Biochemist: The target is a type II toxin-antitoxin system VapC family toxin from the Terrabacteria group: MHALTYVLDASAVLAVLNREPGADDIAVHFPGSAISAVNYAEVAQKRLERGMDPLSLRTRLLRSQIRIESFELEDAELTAELWPATRPFGLSLGDRACLALAIRLDLPALTCERAWAQLKTKADVRVVR

The starting nanobody, numbered sequentially like the target, is: QVQLVESVGGLVQPGDSLRLSCAASGPTLIINSMAWFRQVPGKEREFVSHIDRFGNTKYADSVEGRFTISRDSAKRTVYLQMNTLAPEDTAAYYCAASSEPIRVSSVEEDDFSWGQGTLVTVSS

Folding the sequences together gives this model.
């Protein structure tokens, strides 16, 4: 098994794709990272909303050495179980899917969402930017 | 409140094998992680092994290669297969469980609820 480094939420990927301030500092974490298929769907949707072609997204993530991980039944169950601890901070279903993958892979989750810093879960959360 | 009941330990000779089990009961819907710790009288409790809800495992260096953690398909019983036992393995063995989603690399005592312990004695 190749060593993975981080699990990316959609905000971190979008920050780089949209060239937001600090994107270069976020992008250095992409090689060897993973993203949940749920968060991949979020990124793809956001690109469609902006009139961009989502068909190239898969190739772009692969070139950045990001692995897209399937979302399985046990991921879904943990995603649901994370709701009580995350609801006060407004984390979406997709945000919790990211956390569930991070726990499954025993890796830190990278996010641009400052609210994640307040979480009391046992997930390893890294707020970037 | 989760209750944990370990199997009866034992007295064995060096080189022997022993299998411990621990059954979880109570109103908990999901047990995220189960683990084994051990304690020699007069010393701090030490981590032995951890298995999480995904089947990921972690072992203390002192037992890796000799001990195997596993669990049943219902995820309510954890096992510790202890092979090639040595006198240094003599301890009270404690079953532990977490209902919170913790990472398999988590080895902190505060993350777990505890069984009563069972004595394993390895004599020469």
């Amino acid at each position: 098994m190749h060593a993975l480094t981080y699990v990316l939420d959609a905000s971190a990927v979008l920050a780089v794709l949209n060239r937001e301030p600090g994107a270069d500092d976020i992008a250095v974490h992409f090689p060897g990272s993973a993203i949940s298929a749920v968060n991949y769907a979020e990124v793809a949707q956001k690109r469609l909303e902006r009139g961009m072609d989502p068909l190239s997204l898969r190739t772009r993530l692969l070139r950045s050495q990001i692995r897209i991980e399937s979302f399985e039944l046990e991921d879904a169950e943990l995603t649901a179980e994370l709701w009580p601890a995350t609801r006060p901070f407004g984390l979406s279903l997709g945000d919790r899917a990211c956390l569930a993958l991070a726990i499954r892979l025993d890796l830190p989750a990278l996010t641009c969402e400052r609210a994640w810093a307040q979480l009391k879960t046992k997930a390893d959360v890294r707020v970037v930017r | 409140q989760v209750q944990l009941v370990e199997s009866v330990g034992g007295l064995v000779q060096p080189g022997d094998s022993l299998r411990l089990s621990c059954a979880a009961s109570g109103p908990t819907l999901i047990i995220n992680s189960m683990a084994w710790f051990r304690q020699v009288p007069g010393k701090e409790r030490e981590f032995v092994s951890h298995i999480d809800r995904f089947g990921n495992t972690k072992y203390a260096d002192s037992v890796e290669g000799r001990f195997t953690i596993s669990r049943d398909s219902a995820k309510r019983t954890v096992y510790l297969q202890m092979n090639t036992l040595a006198p240094e393995d003599t301890a009270a063995y404690y079953c532990a469980a977490s209902s919170e989603p913790i990472r398999v690399s988590s080895v902190e005592e505060d993350d777990f609820s505890w069984g009563q312990g069972t004595l394993v004695t390895v004599s020469s």

Structural biologist: All structures and binding changes here are computed, not measured in the lab.

Biochemist: The nanobody's Arg53 in CDR2 salt-bridges to target Glu81 and, like Pro101 in CDR3, rests against target Leu78. Is the Arg53Gln, Pro101Leu design predicted to bind worse than the start?

Structural biologist: Yes, far worse, with no reliable placement. Losing the charge pair or the rigid proline could each be responsible.

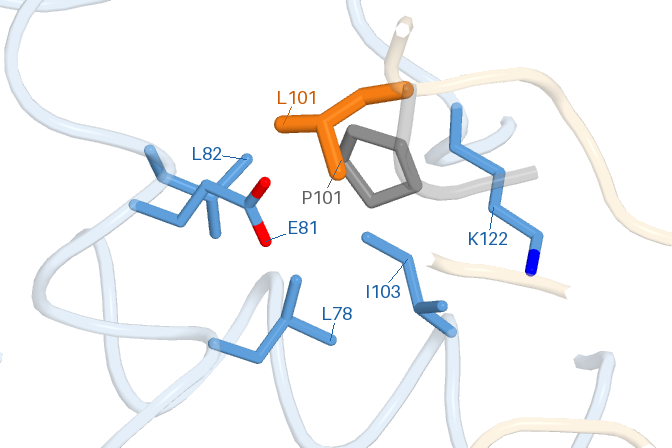
Pro101Leu near target Leu78 and Leu82, with old side chains gray, new ones orange and target residues blue. The close-ups each come from a single predicted structure, whose polar contacts are dashed; some don't hold up in repeat predictions, and the text doesn't count them.

Biochemist: Asn32 in CDR1 grazes target Leu78 and Glu81, while Asp52 in CDR2 has no consistent contact. Does Asn32His with Asp52Asn retain, exceed or fall short of the start's predicted binding?

Structural biologist: It falls far short and finds no convincing position. Such sparse contacts don't explain why.

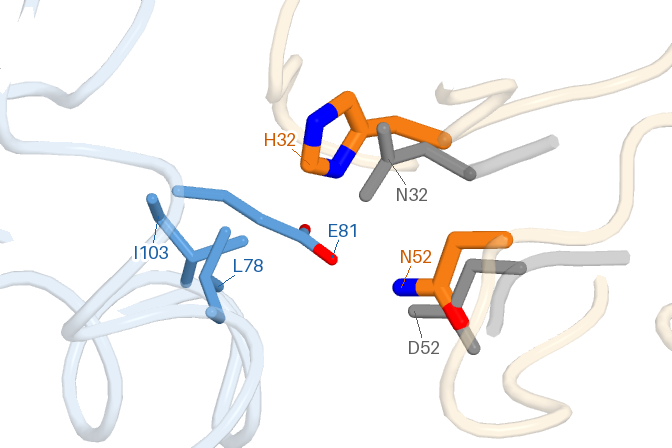
Asn32His and Asp52Asn with target Leu78, Glu81 and Ile103.

Biochemist: Next, Arg53Tyr replaces the partner of target Glu81, and Val104Phe a CDR3 residue lying against target Asp106. Is my colleague right to expect poorer binding?

Structural biologist: The prediction agrees, by a wide margin, and the arrangement is uncertain. Tyrosine cannot form the salt bridge, and phenylalanine may be too bulky.

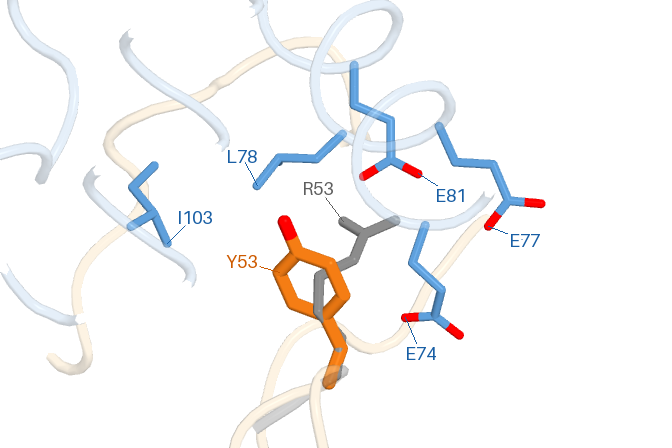
Arg53Tyr overlaid on the starting complex, near target Leu78 and Glu81.

Biochemist: True or false: Arg53Glu with Pro101Leu, changing two residues that touch target Leu78, would cost predicted binding.

Structural biologist: True, a great deal, and no dependable complex emerges. Glutamate would probably repel target Glu81, though the leucine may also contribute.

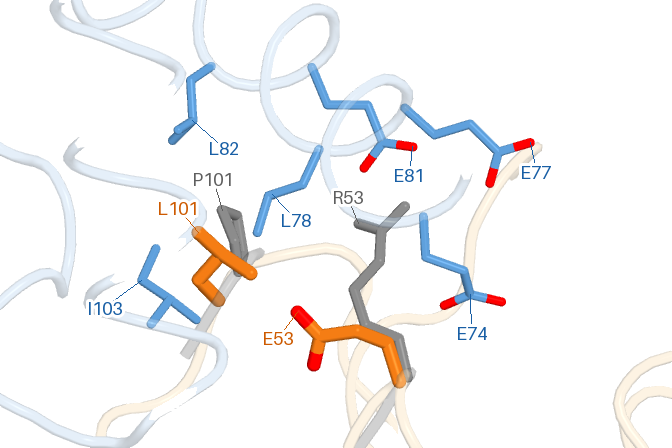
Arg53Glu and Pro101Leu overlaid on the starting complex, near target Leu78, Glu81 and Leu82.

Biochemist: Would you expect Arg53Lys and Val104Arg, at the contacts with target Glu81 and Asp106 respectively, to help engagement?

Structural biologist: No, they should hinder it badly, leaving the fit unresolved. Both offer positive charge to acidic neighbours, so matching charges is apparently not enough.

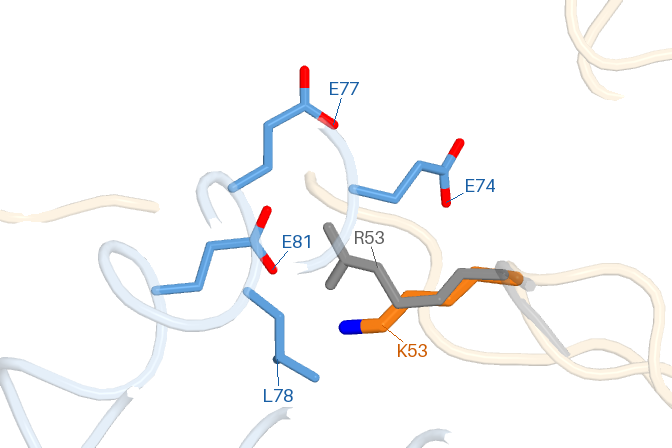
Arg53Lys overlaid on the starting complex, near target Leu78 and Glu81.

Biochemist: Asp111 in CDR3 pairs with target Lys122, as Arg53 does with target Glu81. Does Arg53Gln with Asp111Ser make the nanobody stick better?

Structural biologist: No, predicted binding is much worse, without a credible orientation. Removing both salt bridges is a plausible cause.

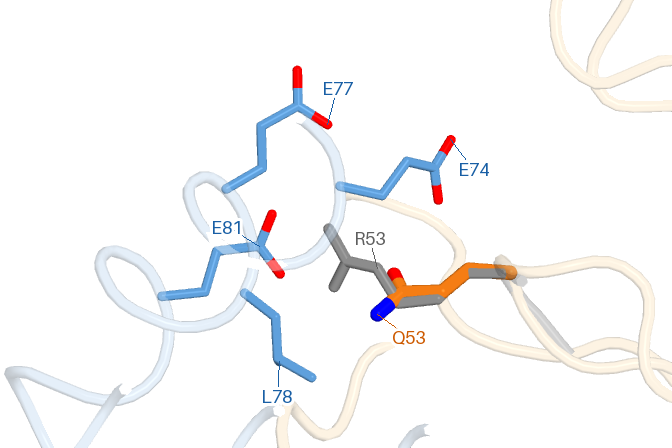
Arg53Gln overlaid on the starting complex, near target Leu78 and Glu81.

Biochemist: Asp52Asn changes a residue with no regular partner, and Pro101Leu one touching target Leu78. Is this design predicted to be worse than the start?

Structural biologist: Yes, much worse, and its position is unclear. Pro101Leu has now lost in every pairing, which makes it a suspect, though it never appears alone.

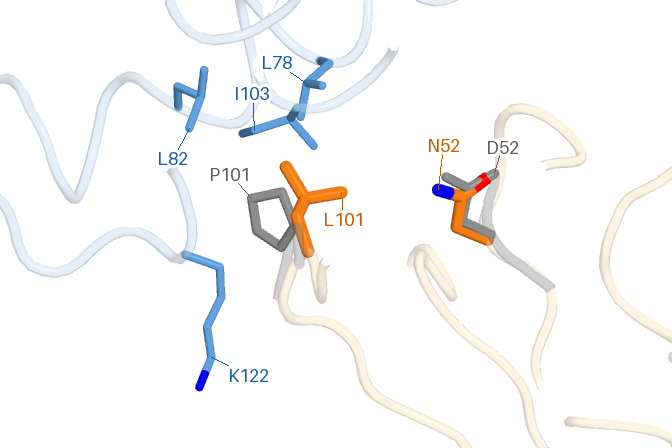
Pro101Leu and Asp52Asn with target Leu78, Leu82 and Ile103.

Biochemist: Phe54 in CDR2 nestles against target Glu74, Leu78 and Arg104, beside Arg53's bridge to target Glu81. Does Arg53Lys with Phe54Gln keep, beat or trail the start's predicted binding?

Structural biologist: It trails far behind, with no trustworthy fit. Glutamine probably covers that surface less well than an aromatic ring, and lysine may not substitute for arginine.

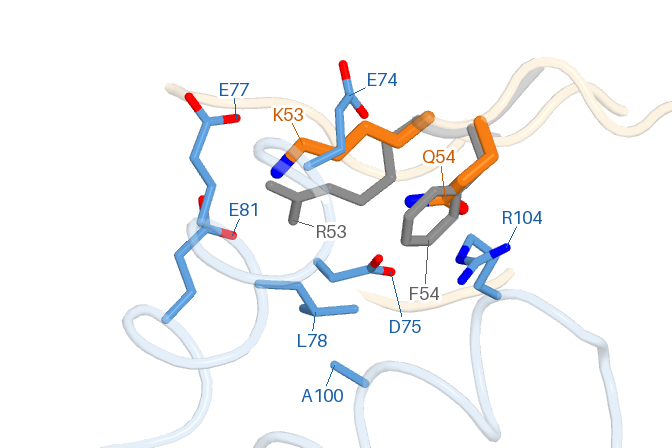
Phe54Gln and Arg53Lys overlaid on the starting complex, near target Glu74, Leu78, Glu81 and Arg104.

Biochemist: Phe54Tyr alters that same ring, and Glu100Pro a CDR3 residue without lasting contact. My colleague expects weaker binding. Do you?

Structural biologist: Yes, the prediction is far weaker and settles on no clear complex. The hydroxyl may not fit, or proline may distort the loop.

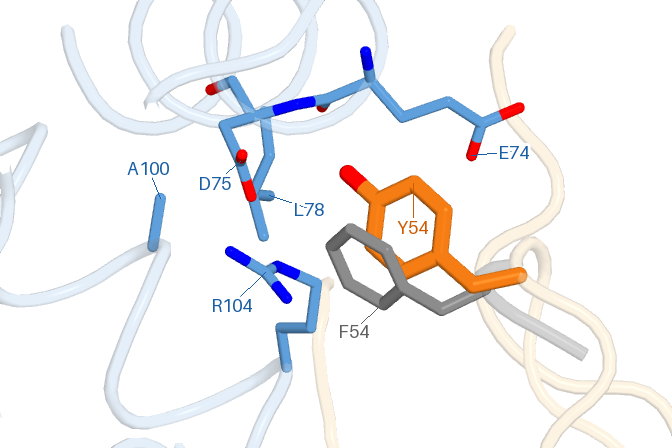
Phe54Tyr overlaid on the starting complex, near target Glu74, Asp75, Leu78 and Arg104.

Biochemist: Now Phe54Tyr, at the contact with target Leu78, accompanies Ser99Thr, at a CDR3 position with no stable contact. True or false: predicted binding is lost.

Structural biologist: True, heavily, and placement is again doubtful. With so mild a companion, suspicion falls on the hydroxyl, which is costly to bury without a hydrogen-bond partner.

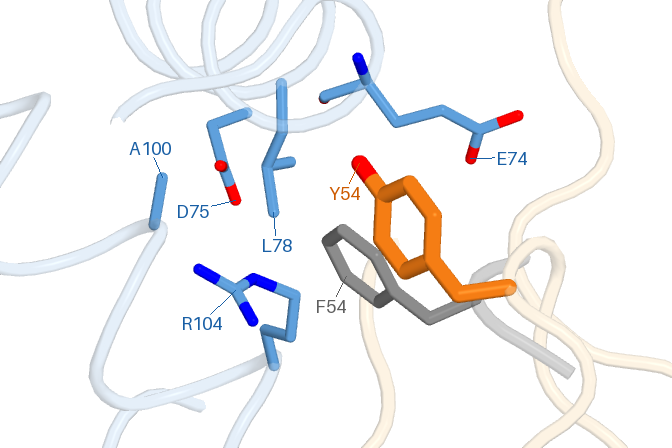
Phe54Tyr overlaid on the starting complex, with target Asp75, Leu78 and Ala100.

Biochemist: Would you expect Asp52Asn with Pro101Phe to help? The aspartate has no steady partner, and the proline meets target Leu78.

Structural biologist: Yes, it should help, and this becomes the current lead. The nanobody shifts: Phe101 lies against target Leu78, Leu82 and Ile103, and its backbone hydrogen-bonds to that of target Ala123. Asn52 brushes target Ile103 and Asp106. Phe54 gains contact with target Ile103, Asn56 with target Asp106, and Glu100 with target Lys122. Meanwhile Arg53 leaves target Leu78, and target Asp106 loses its salt bridge to Arg103 and hydrogen bond to Ser105.

The Asp52Asn, Pro101Leu design differs only at 101, so phenylalanine clearly outdoes leucine there, probably by filling the hydrophobic patch better. Asn52's share is unknown.

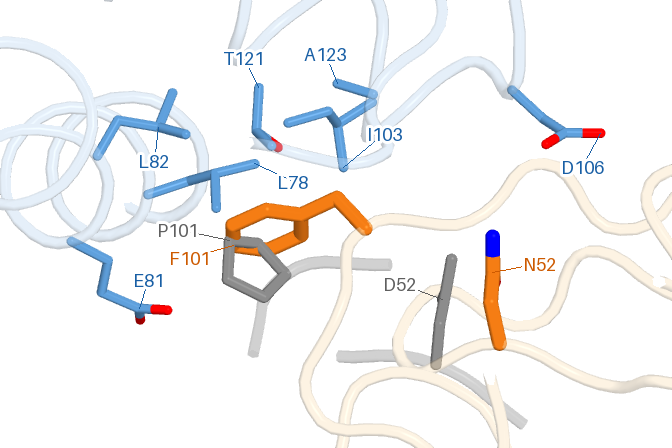
Pro101Phe and Asp52Asn with target Leu78, Leu82, Ile103, Asp106 and Ala123.

Biochemist: In the current lead, Phe54 and Phe101 both touch target Leu78 and Ile103. Does Phe54Lys with Phe101Gln improve the grip?

Structural biologist: No, predicted binding is far worse, with no secure orientation. Polar side chains likely make poor partners for that greasy surface.

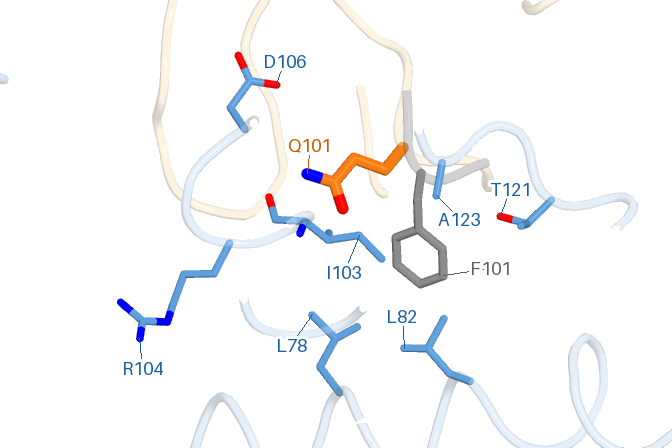
Phe101Gln overlaid on the current lead's complex, near target Leu78, Leu82 and Ile103.

Biochemist: Asn56 in CDR2 and Val104 both touch target Asp106, Val104 also through a backbone hydrogen bond. Is Asn56Pro with Val104Arg predicted to be worse than the current lead?

Structural biologist: Yes, far worse, and it cannot be placed reliably. Proline could strain CDR2, or arginine could crowd the contact.

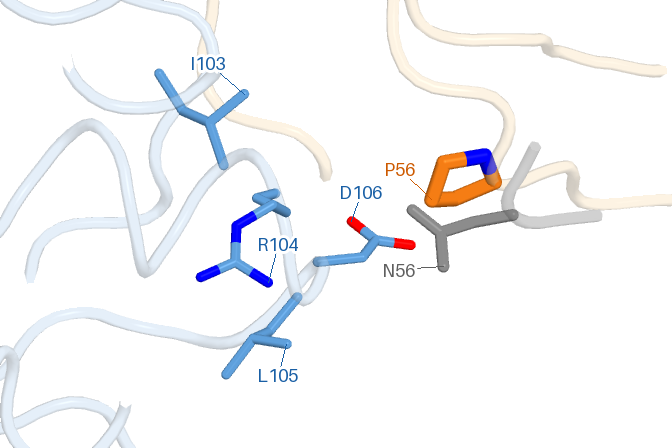
Asn56Pro with target Ile103, Arg104, Leu105 and Asp106.

Biochemist: Leu29 in CDR1 has no persistent contact, and Ile102 in CDR3 leans on target Lys122. Does Leu29Ser with Ile102Gly retain, exceed or fall short of the current lead's predicted binding?

Structural biologist: It exceeds it, and both mutations carry into the current lead. Ser29 still has no steady contact, and Gly102 only skims target Lys122 and Ala123. However, Asn52 and Glu100 gain hydrogen bonds to the backbones of target Ile103 and Lys122 respectively, and Arg53 regains target Leu78. Phe101 loses its backbone bond to target Ala123, and Arg103 its contact with target Pro108. Glycine may let CDR3 settle better, but neither mutation is isolated.

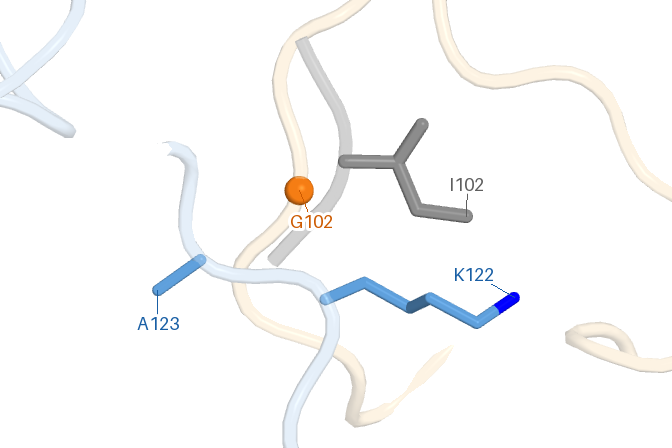
Ile102Gly with target Lys122 and Ala123.

Biochemist: Phe54 sits against target Glu74, Leu78, Ile103 and Arg104, while Glu100 now touches target Lys122 and bonds to its backbone. Is my colleague right that Phe54Tyr with Glu100Leu binds more poorly than the current lead?

Structural biologist: Yes, much more poorly in the prediction, with no convincing fit. Tyrosine again accompanies a loss, and leucine's side chain cannot hydrogen-bond.

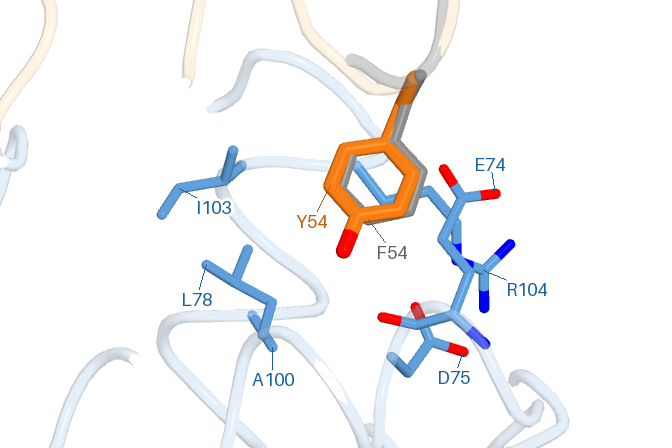
Phe54Tyr overlaid on the current lead's complex, near target Glu74, Leu78, Ile103 and Arg104.

Biochemist: Val104's backbone bonds to target Asp106, and Asp111 salt-bridges to target Lys122. True or false: Val104Ile with Asp111Phe costs the current lead predicted binding.

Structural biologist: True, a large amount, and the complex is ill-defined. Losing the salt bridge is a likely reason, though isoleucine may contribute.

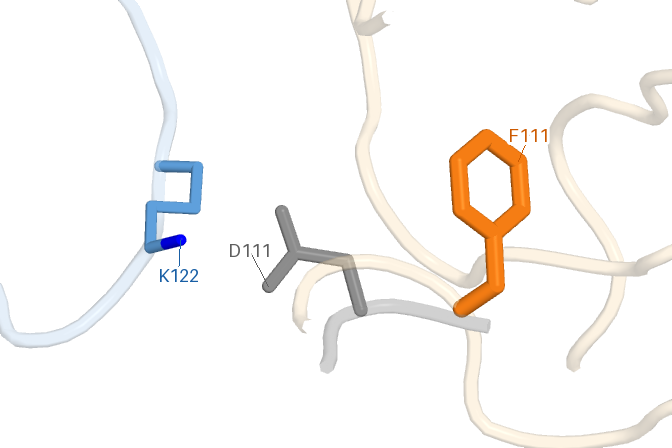
Asp111Phe overlaid on the current lead's complex, with target Lys122.

Biochemist: Which design is best overall?

Structural biologist: The one carrying Leu29Ser, Asp52Asn, Pro101Phe and Ile102Gly. It is predicted to bind far better than the start, with moderate confidence in its interface.

Its sequence is: QVQLVESVGGLVQPGDSLRLSCAASGPTSIINSMAWFRQVPGKEREFVSHINRFGNTKYADSVEGRFTISRDSAKRTVYLQMNTLAPEDTAAYYCAASSEFGRVSSVEEDDFSWGQGTLVTVSS

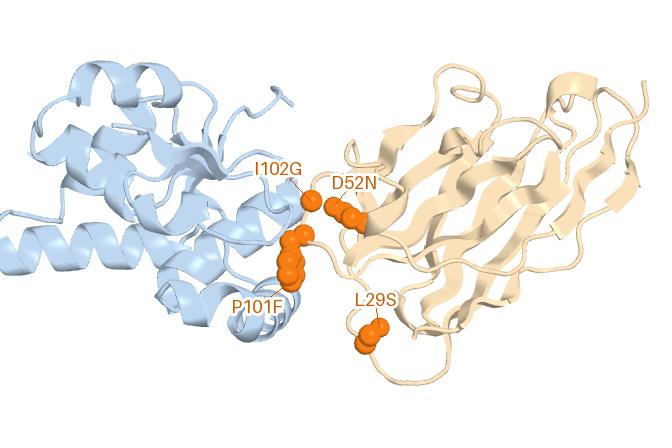
The final complex, with the target pale blue, the nanobody pale orange and the mutated side chains as orange spheres.

Biochemist: What does this target want from a binder?

Structural biologist: The predictions favor phenylalanines at nanobody positions 54 and 101, covering target Leu78 and Ile103, with Phe101 also reaching target Leu82, Thr121 and Ala123. Salt bridges surround them: nanobody Arg53 to target Glu81, framework Arg71 to target Glu74, Arg103 to target Asp106 and Asp124, and Asp111 to target Lys122. Nanobody Asn52, Asn56 and Glu100 supply polar side chains that hydrogen-bond to the target's backbone, while glycine at 102 may give CDR3 useful freedom.

The predictions disfavor designs that replace Arg53 or Asp111, enlarge Val104, put tyrosine, glutamine or lysine at 54, or put leucine or glutamine at 101. Because mutations always come in pairs, those warnings are firmest where losses recur with different partners, as with Arg53 replacements, Phe54Tyr and Pro101Leu.